Biochemist: The target is the bacterial XisI protein, with the sequence: MDRIAKYREIVQKVVREYATHKPYHGQIDIGTIIDSERDRYLVLQVGWDEVRRVHGCTVHIDIISDKVWIQYDGSSYPVAEALMEAGIPREDIVLGFHPENLRQYTGFAVS

The starting nanobody, numbered sequentially along its chain, is: DVQLVESGGGLVQPGGSLRLSCAASESISGIEALAWYRQGPGEQRELVAVITSDGDTIYADSVKGRFTISRDNAKNMVYLLMSNLRPEDTAVYYCNRLSPSPWGQGTQVTVSS

The predicted pose of the binder on its target:
């Protein structure tokens, strides 16, 4: 299995794991979007907290140019930690939710 | 993993000032970048201020000139001095590394007349 195929497998496992965490409040359904053709992987939540509409992405991961980009991370346990624990090296992870000029200070890849 | 605990939040009037504190469970002298983030009601968590190990600081445009981040490596503390506070500064404030560790509970800042 080549490196990118391994990363796809890991990213899918991670997003599925993050989709199993129930919110503390409200009636909220959580699911995944797994698009391995475009290498776009999301956790979405849809529901209600009383009269408040809850709709949005809680995790968004892309694979771009052989690296794993964390585009959004609204979780309490950082997605980057989960990716490293699952075997993706730090130099192949990009914290996409930071502007490029700050990524040099993260210890992760800049791009 | 370093644990970071936020404190110092509260209710303050517009134009007021507040100093937030962040206590680390371990030495912060080796941490390359520490930051304050905030999350308003129904909003995404956003980066507010960064301080590097070299002492360089970077601020979100919305807080430039009003907020000051600092670090005290001897006390393992990070601070956010907030001045000229506005209602839009109302949020839960979080301290973390720029490459985040698991998030704590944060400290609530409410700017209201």
């Amino acid at each position: 299995m080549d490196r990118i195929a391994k990363y796809r497998e890991i990213v899918q496992k991670v997003v599925r794991e993050y989709a199993t965490h129930k919110p503390y409040h409200g009636q909220i359904d959580i699911g995944t979007i797994i698009d391995s053709e475009r290498d776009r992987y999301l956790v979405l939540q849809v529901g209600w907290d009383e009269v408040r509409r809850v709709h949005g992405c809680t995790v968004h991961i892309d694979i771009i140019s052989d690296k794993v980009w964390i585009q959004y991370d609204g979780s309490s346990y950082p997605v980057a930690e989960a990716l490293m624990e699952a075997g993706i090296p730090r130099e192949d992870i990009v914290l996409g939710f930071h502007p490029e000029n700050l990524r040099q200070y993260t210890g992760f890849a800049v791009s | 993993d370093v644990q970071l605990v936020e404190s110092g939040g509260g209710l303050v009037q517009p134009g007021g000032s507040l100093r937030l504190s962040c206590a680390a469970s371990e030495s912060i002298s080796g941490i390359e970048a520490l930051a304050w983030y905030r999350q308003g009601p129904g909003e995404q968590r956003e980066l507010v201020a960064v301080i590097t190990s070299d002492g360089d600081t970077i601020y979100a445009d919305s807080v430039k000139g009003r907020f000051t981040i600092s670090r005290d490596n001897a006390k393992n503390m990070v601070y956010l001095l907030m001045s000229n506070l506005r209602p839009e500064d109302t949020a839960v404030y979080y301290c973390n590394r720029l490459s985040p560790s698991p998030w704590g509970q944060g400290t609530q800042v409410t700017v209201s007349s």

Structural biologist: All the structures and binding effects we discuss are predicted by computation, and none is measured in a laboratory.

Biochemist: The first round makes I58W, in the binder's CDR2. What happens?

Structural biologist: Predicted affinity rises, and this mutant becomes the parent. Isoleucine rests against target L102, while tryptophan keeps that contact and also reaches target P99. Its broad ring probably covers more of this nonpolar patch.

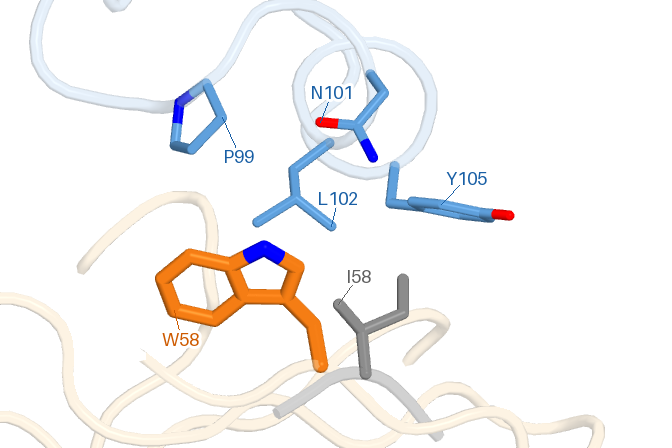
I58W beside target P99, N101, L102 and Y105, with the old side chain in gray, the new one in orange and target residues in blue. Dashes in these pictures mark polar contacts in a single prediction; the text follows the consensus of the predictions, so the two can differ.

Biochemist: What about P102R, in CDR3?

Structural biologist: It is predicted to be tolerated, with no gain, so the parent keeps proline. That proline lies against target Y77 and P78, whereas arginine only grazes target S76 and P78. Giving up this packing apparently costs little.

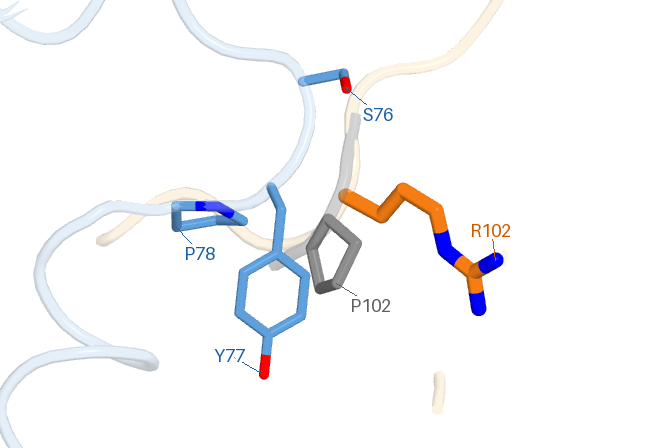
P102R with target S76, Y77 and P78.

Biochemist: And S101L, next door in the same loop?

Structural biologist: Predicted affinity is essentially unchanged, and serine stays. Either side chain just brushes target P78, so leucine seems to find little surface to bury. A hydrogen bond appears between binder Y37 and target H98, without a net benefit.

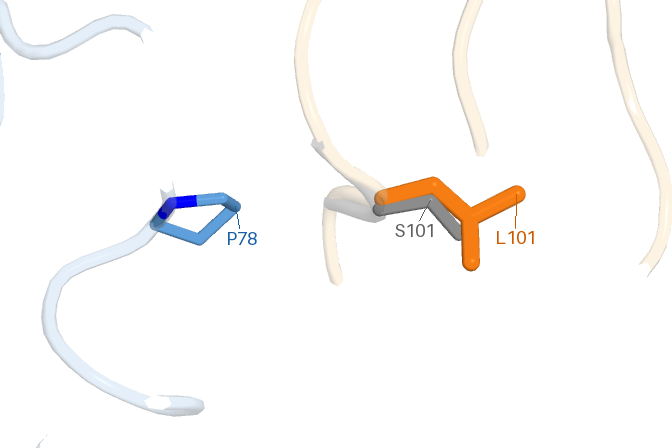
S101L beside target P78.

Biochemist: How does P100L, also in CDR3, fare?

Structural biologist: The calculation disfavors it. Proline only skims target P78, E81, L95 and F97, and leucine packs more fully against P78 and F97. However, target H98 loses its packing with binder Y37 and L47 and its hydrogen bond to the backbone of binder L98. The local gain seems to disturb the fit nearby.

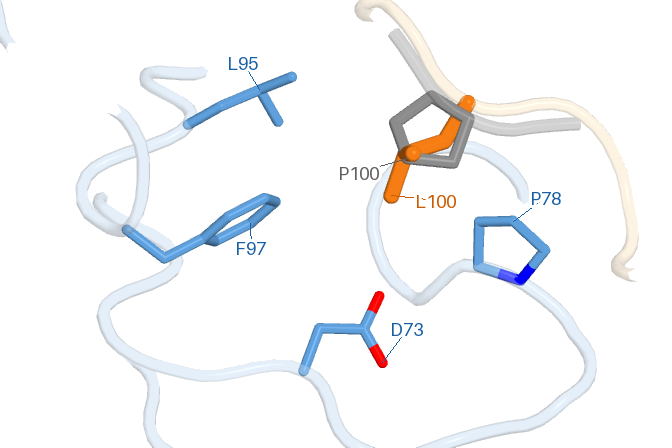
P100L among target D73, P78, L95 and F97.

Biochemist: What does arginine do there, in P100R?

Structural biologist: Predicted affinity falls sharply. In place of proline's light contacts, arginine hydrogen-bonds to the backbone of target Y105, and the binder shifts. New contacts form, including a hydrogen bond from binder S101 to target E81, but binder L98 loses its hold on target H98, and binder R45 its bond to the backbone of target S75. Those losses probably outweigh the gains.

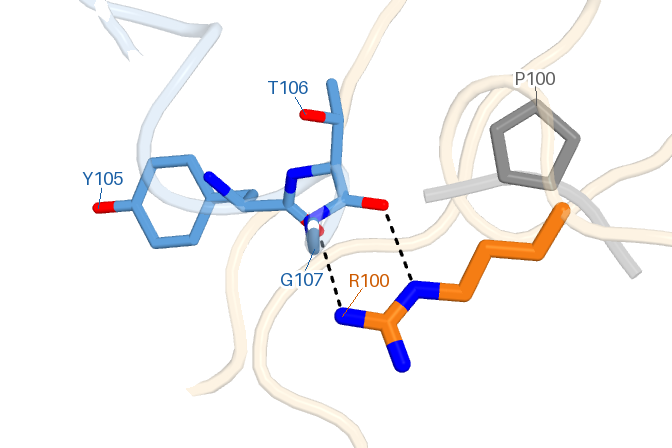
P100R with target Y105, T106 and G107, the old binder overlaid on the new pose.

Biochemist: What comes of S99F, in CDR3?

Structural biologist: It is predicted to be severely damaging. Serine nestles against target T106 and F108 and hydrogen-bonds to the T106 backbone. Phenylalanine keeps the packing but has no hydroxyl for that bond. Binder R45 and W103 also lose their bonds to the target backbone at S75 and S76, and binder E32 leaves target Y105, suggesting that the bulky ring unsettles much of the interface.

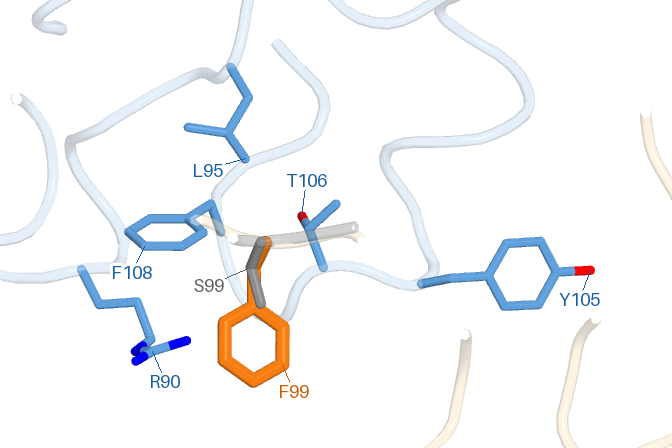
S99F among target R90, L95, Y105, T106 and F108.

Biochemist: Back at binder position 100, what about P100H?

Structural biologist: It is strongly disfavored by the calculation. Histidine presses on target P78 and F97 more than proline does, but binder L47 parts from target H98, and binder S99 loses its bond to target T106. Proline's compact, rigid ring may hold CDR3 in the shape its neighbors need.

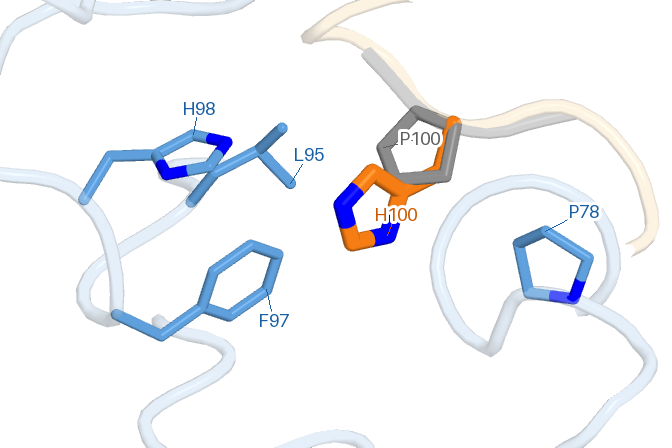
P100H with target P78, L95, F97 and H98.

Biochemist: How does the round with S99T turn out?

Structural biologist: Predicted affinity falls. Threonine keeps serine's hydrogen bond and its packing against target T106 and F108, and even adds target L95. The contacts don't explain the drop.

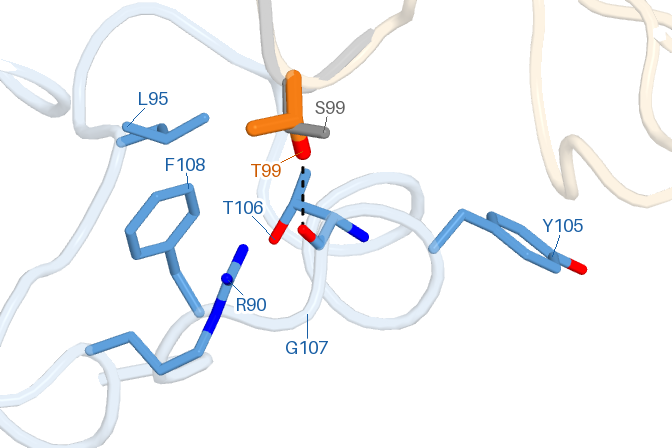
S99T among target R90, L95, Y105, T106, G107 and F108.

Biochemist: And L98S, in CDR3?

Structural biologist: The calculation disfavors it heavily. The parent's leucine sits among target H98, L102 and T106, with its backbone hydrogen-bonded to that histidine. With serine, the binder cannot be placed reliably, so there are no new contacts to describe. A small polar side chain presumably cannot fill the space leucine occupies.

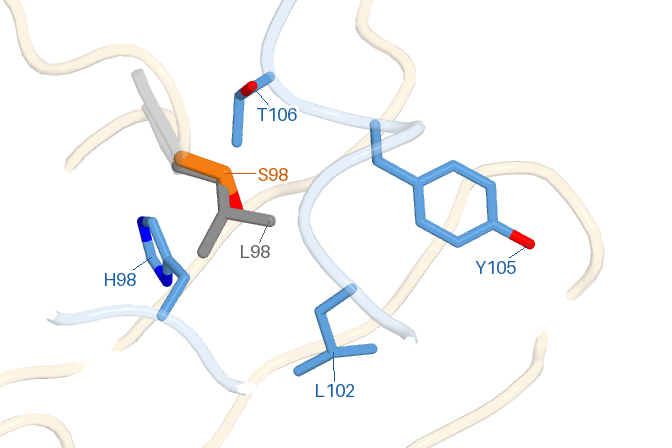
L98S with target H98, L102, Y105 and T106.

Biochemist: What is the result for S99H?

Structural biologist: It is predicted to be damaging. Histidine still lies against target T106 and F108, but the bond to the T106 backbone is gone. Since threonine keeps that bond and also falls behind, the site may need serine's small size as well as its hydroxyl.

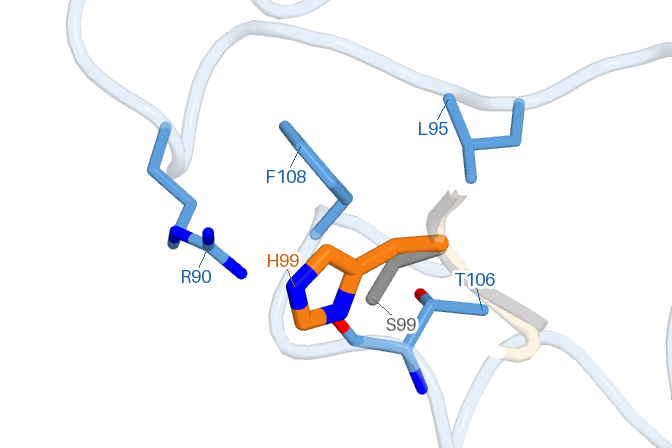
S99H beside target R90, L95, T106 and F108.

Biochemist: Over in CDR1, what does E32F do?

Structural biologist: The calculation is indifferent to it, and the parent retains glutamate. Both side chains lean on target Y105. An acidic and an aromatic residue serving about equally suggests that the charge matters little here.

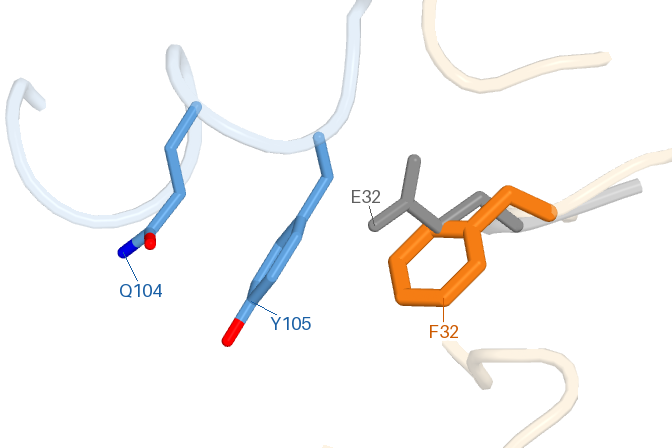
E32F next to target Q104 and Y105.

Biochemist: Returning to CDR3, what about L98T?

Structural biologist: Predicted affinity falls steeply. Threonine preserves the backbone hydrogen bond to target H98 and adds a bond to the backbone of target Y105, but leucine's packing against target H98, L102 and T106 disappears. The extra polar contact seems a poor exchange for that buried surface.

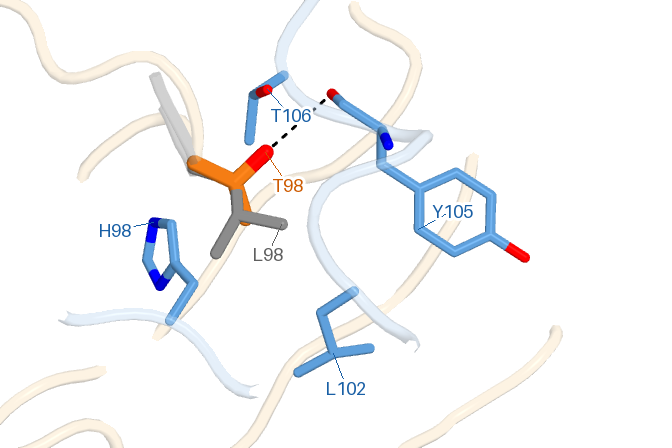
L98T among target H98, L102, Y105 and T106.

Biochemist: How does T52V, in CDR2, fare?

Structural biologist: It is predicted to be advantageous, and joins I58W in the parent. Threonine and valine have nearly the same shape, and both rest against target Y105. The contact partner is unchanged, but a methyl in place of the hydroxyl plausibly suits the aromatic ring and costs less to remove from water.

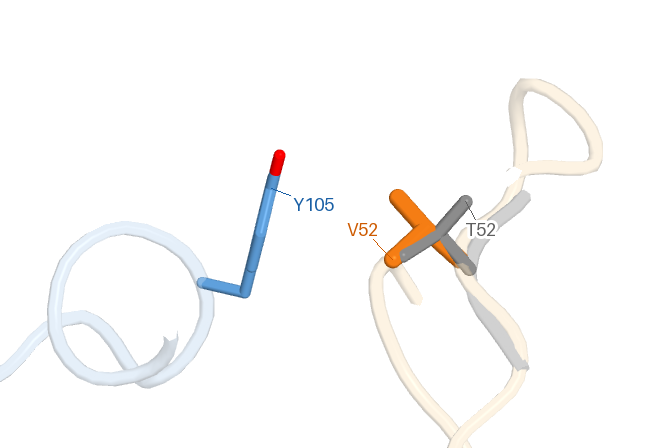
T52V beside target Y105.

Biochemist: On that parent, what does L98H do?

Structural biologist: It is predicted to be very damaging. Leucine's contacts with target H98, L102 and T106 have no counterpart to compare, because the mutant yields no trustworthy model of the complex. My inference is that a flat, polar ring fits poorly where an aliphatic side chain sits.

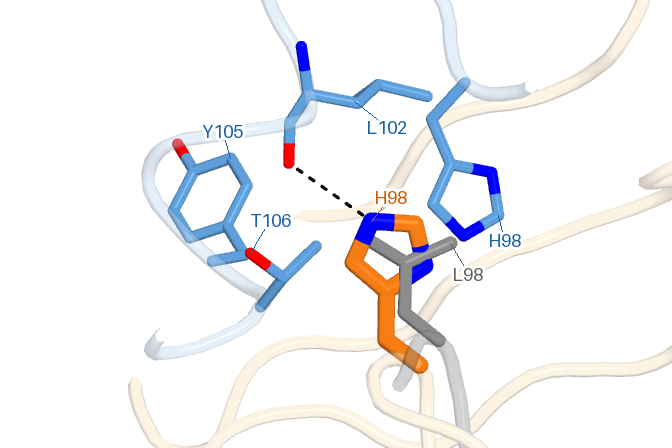
The binder's L98H mutation with target H98, L102, Y105 and T106.

Biochemist: And L98I, at the same position?

Structural biologist: The calculation disfavors it. Isoleucine keeps leucine's backbone bond and packing partners and adds target Y105, which binder A33 now also contacts. But binder S99 loses its bond to the target T106 backbone. Branching closer to the main chain may nudge the loop, so shape seems to count alongside hydrophobicity.

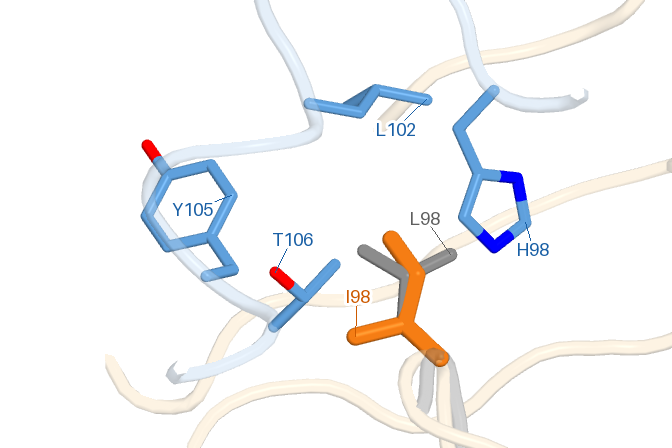
L98I among target H98, L102, Y105 and T106.

Biochemist: What happens with V52W, in CDR2?

Structural biologist: There is a large fall in predicted affinity. Tryptophan keeps valine's contact with target Y105 and extends to target L102, but binder L98 loses its own contact with L102. Binder E32 also leaves target Y105, and binder S99 bonds to target R90 instead of T106. The big ring probably crowds its neighbors out of position.

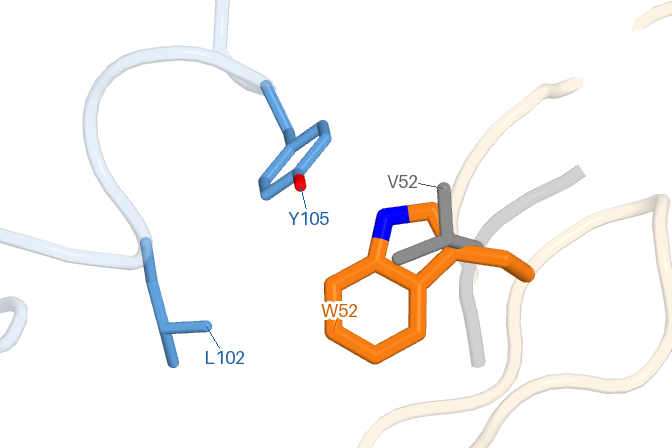
V52W with target L102 and Y105.

Biochemist: What about A33I, in CDR1?

Structural biologist: This mutation is strongly disfavored by the calculation. Alanine hardly reaches target Y105. Isoleucine packs against it, but binder E32 and V52 lose their contacts with that tyrosine, and binder S99 its bond to target T106. A new bond from binder W103 to the target S75 backbone does not compensate. Space around Y105 appears limited.

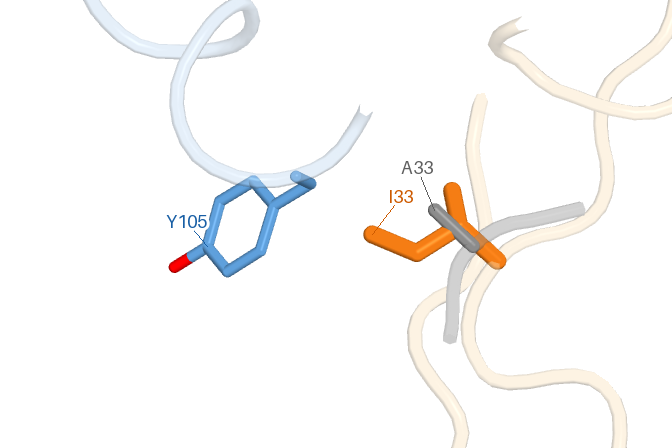
A33I next to target Y105.

Biochemist: How does W58G, in CDR2, come out?

Structural biologist: Predicted affinity falls. Without a side chain, glycine gives up tryptophan's packing against target P99 and L102 and makes no lasting contact. Binder V50 picks up target L102, while binder L47 loses target H98. This supports the idea that covering the patch is useful.

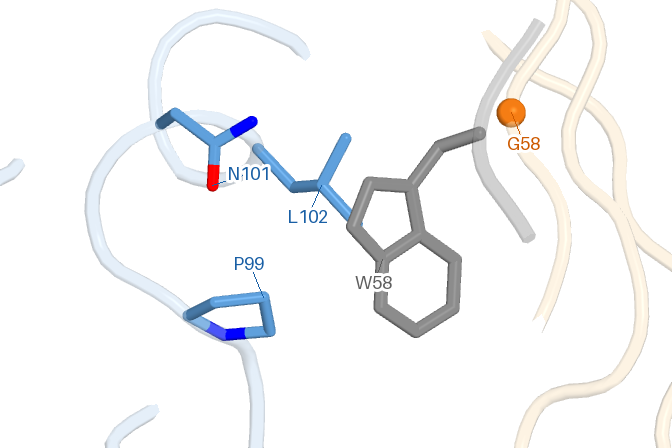
W58G with target P99, N101 and L102.

Biochemist: And L98E, in CDR3?

Structural biologist: It is predicted to be highly damaging. Glutamate keeps the backbone bond to target H98, adds another hydrogen bond to it, and still lies against target H98 and T106, but loses target L102. Burying a charge in leucine's place probably costs more than the new bond returns.

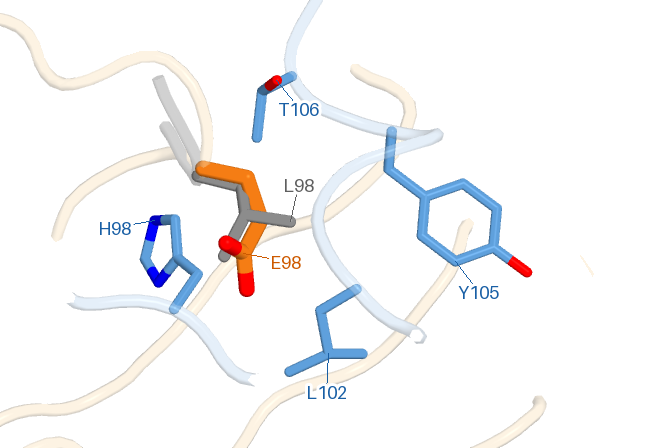
L98E among target H98, L102, Y105 and T106.

Biochemist: Which design is best overall?

Structural biologist: The one carrying I58W and T52V, which the calculation favors over the start and whose interface is modelled with confidence. Its sequence is: DVQLVESGGGLVQPGGSLRLSCAASESISGIEALAWYRQGPGEQRELVAVIVSDGDTWYADSVKGRFTISRDNAKNMVYLLMSNLRPEDTAVYYCNRLSPSPWGQGTQVTVSS

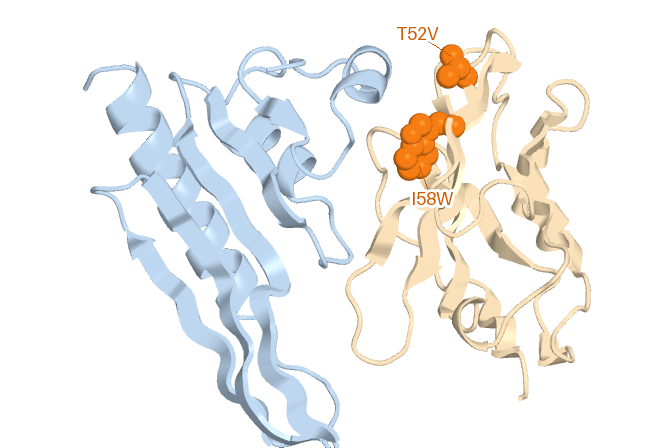
The whole final complex, with the target in pale blue, the binder in pale orange and the side chains from T52V and I58W as orange spheres.

Biochemist: So what does this target want from a binder?

Structural biologist: The predictions favor a closely fitted CDR3. That means leucine at 98 against target H98, L102 and T106, serine at 99 bonded to the target T106 backbone, and proline at 100, probably to shape the loop. In CDR2 they favor a broad aromatic at 58 over target P99 and L102, and a compact nonpolar side chain at 52 against target Y105.

The modelled framework contributes too, though no round mutates it. Binder Y37 and L47 meet target H98, binder Q44 meets target Y72, and binder R45 and W103 hydrogen-bond to the target backbone at D73, S75 and S76. Binder positions 32, 101 and 102 each tolerate the one replacement tried, without gain.

The predictions argue against polar or charged residues at binder position 98, and against extra bulk at 33, 52, 99 or 100, where a new contact often comes at the expense of existing ones around target H98, Y105 and T106.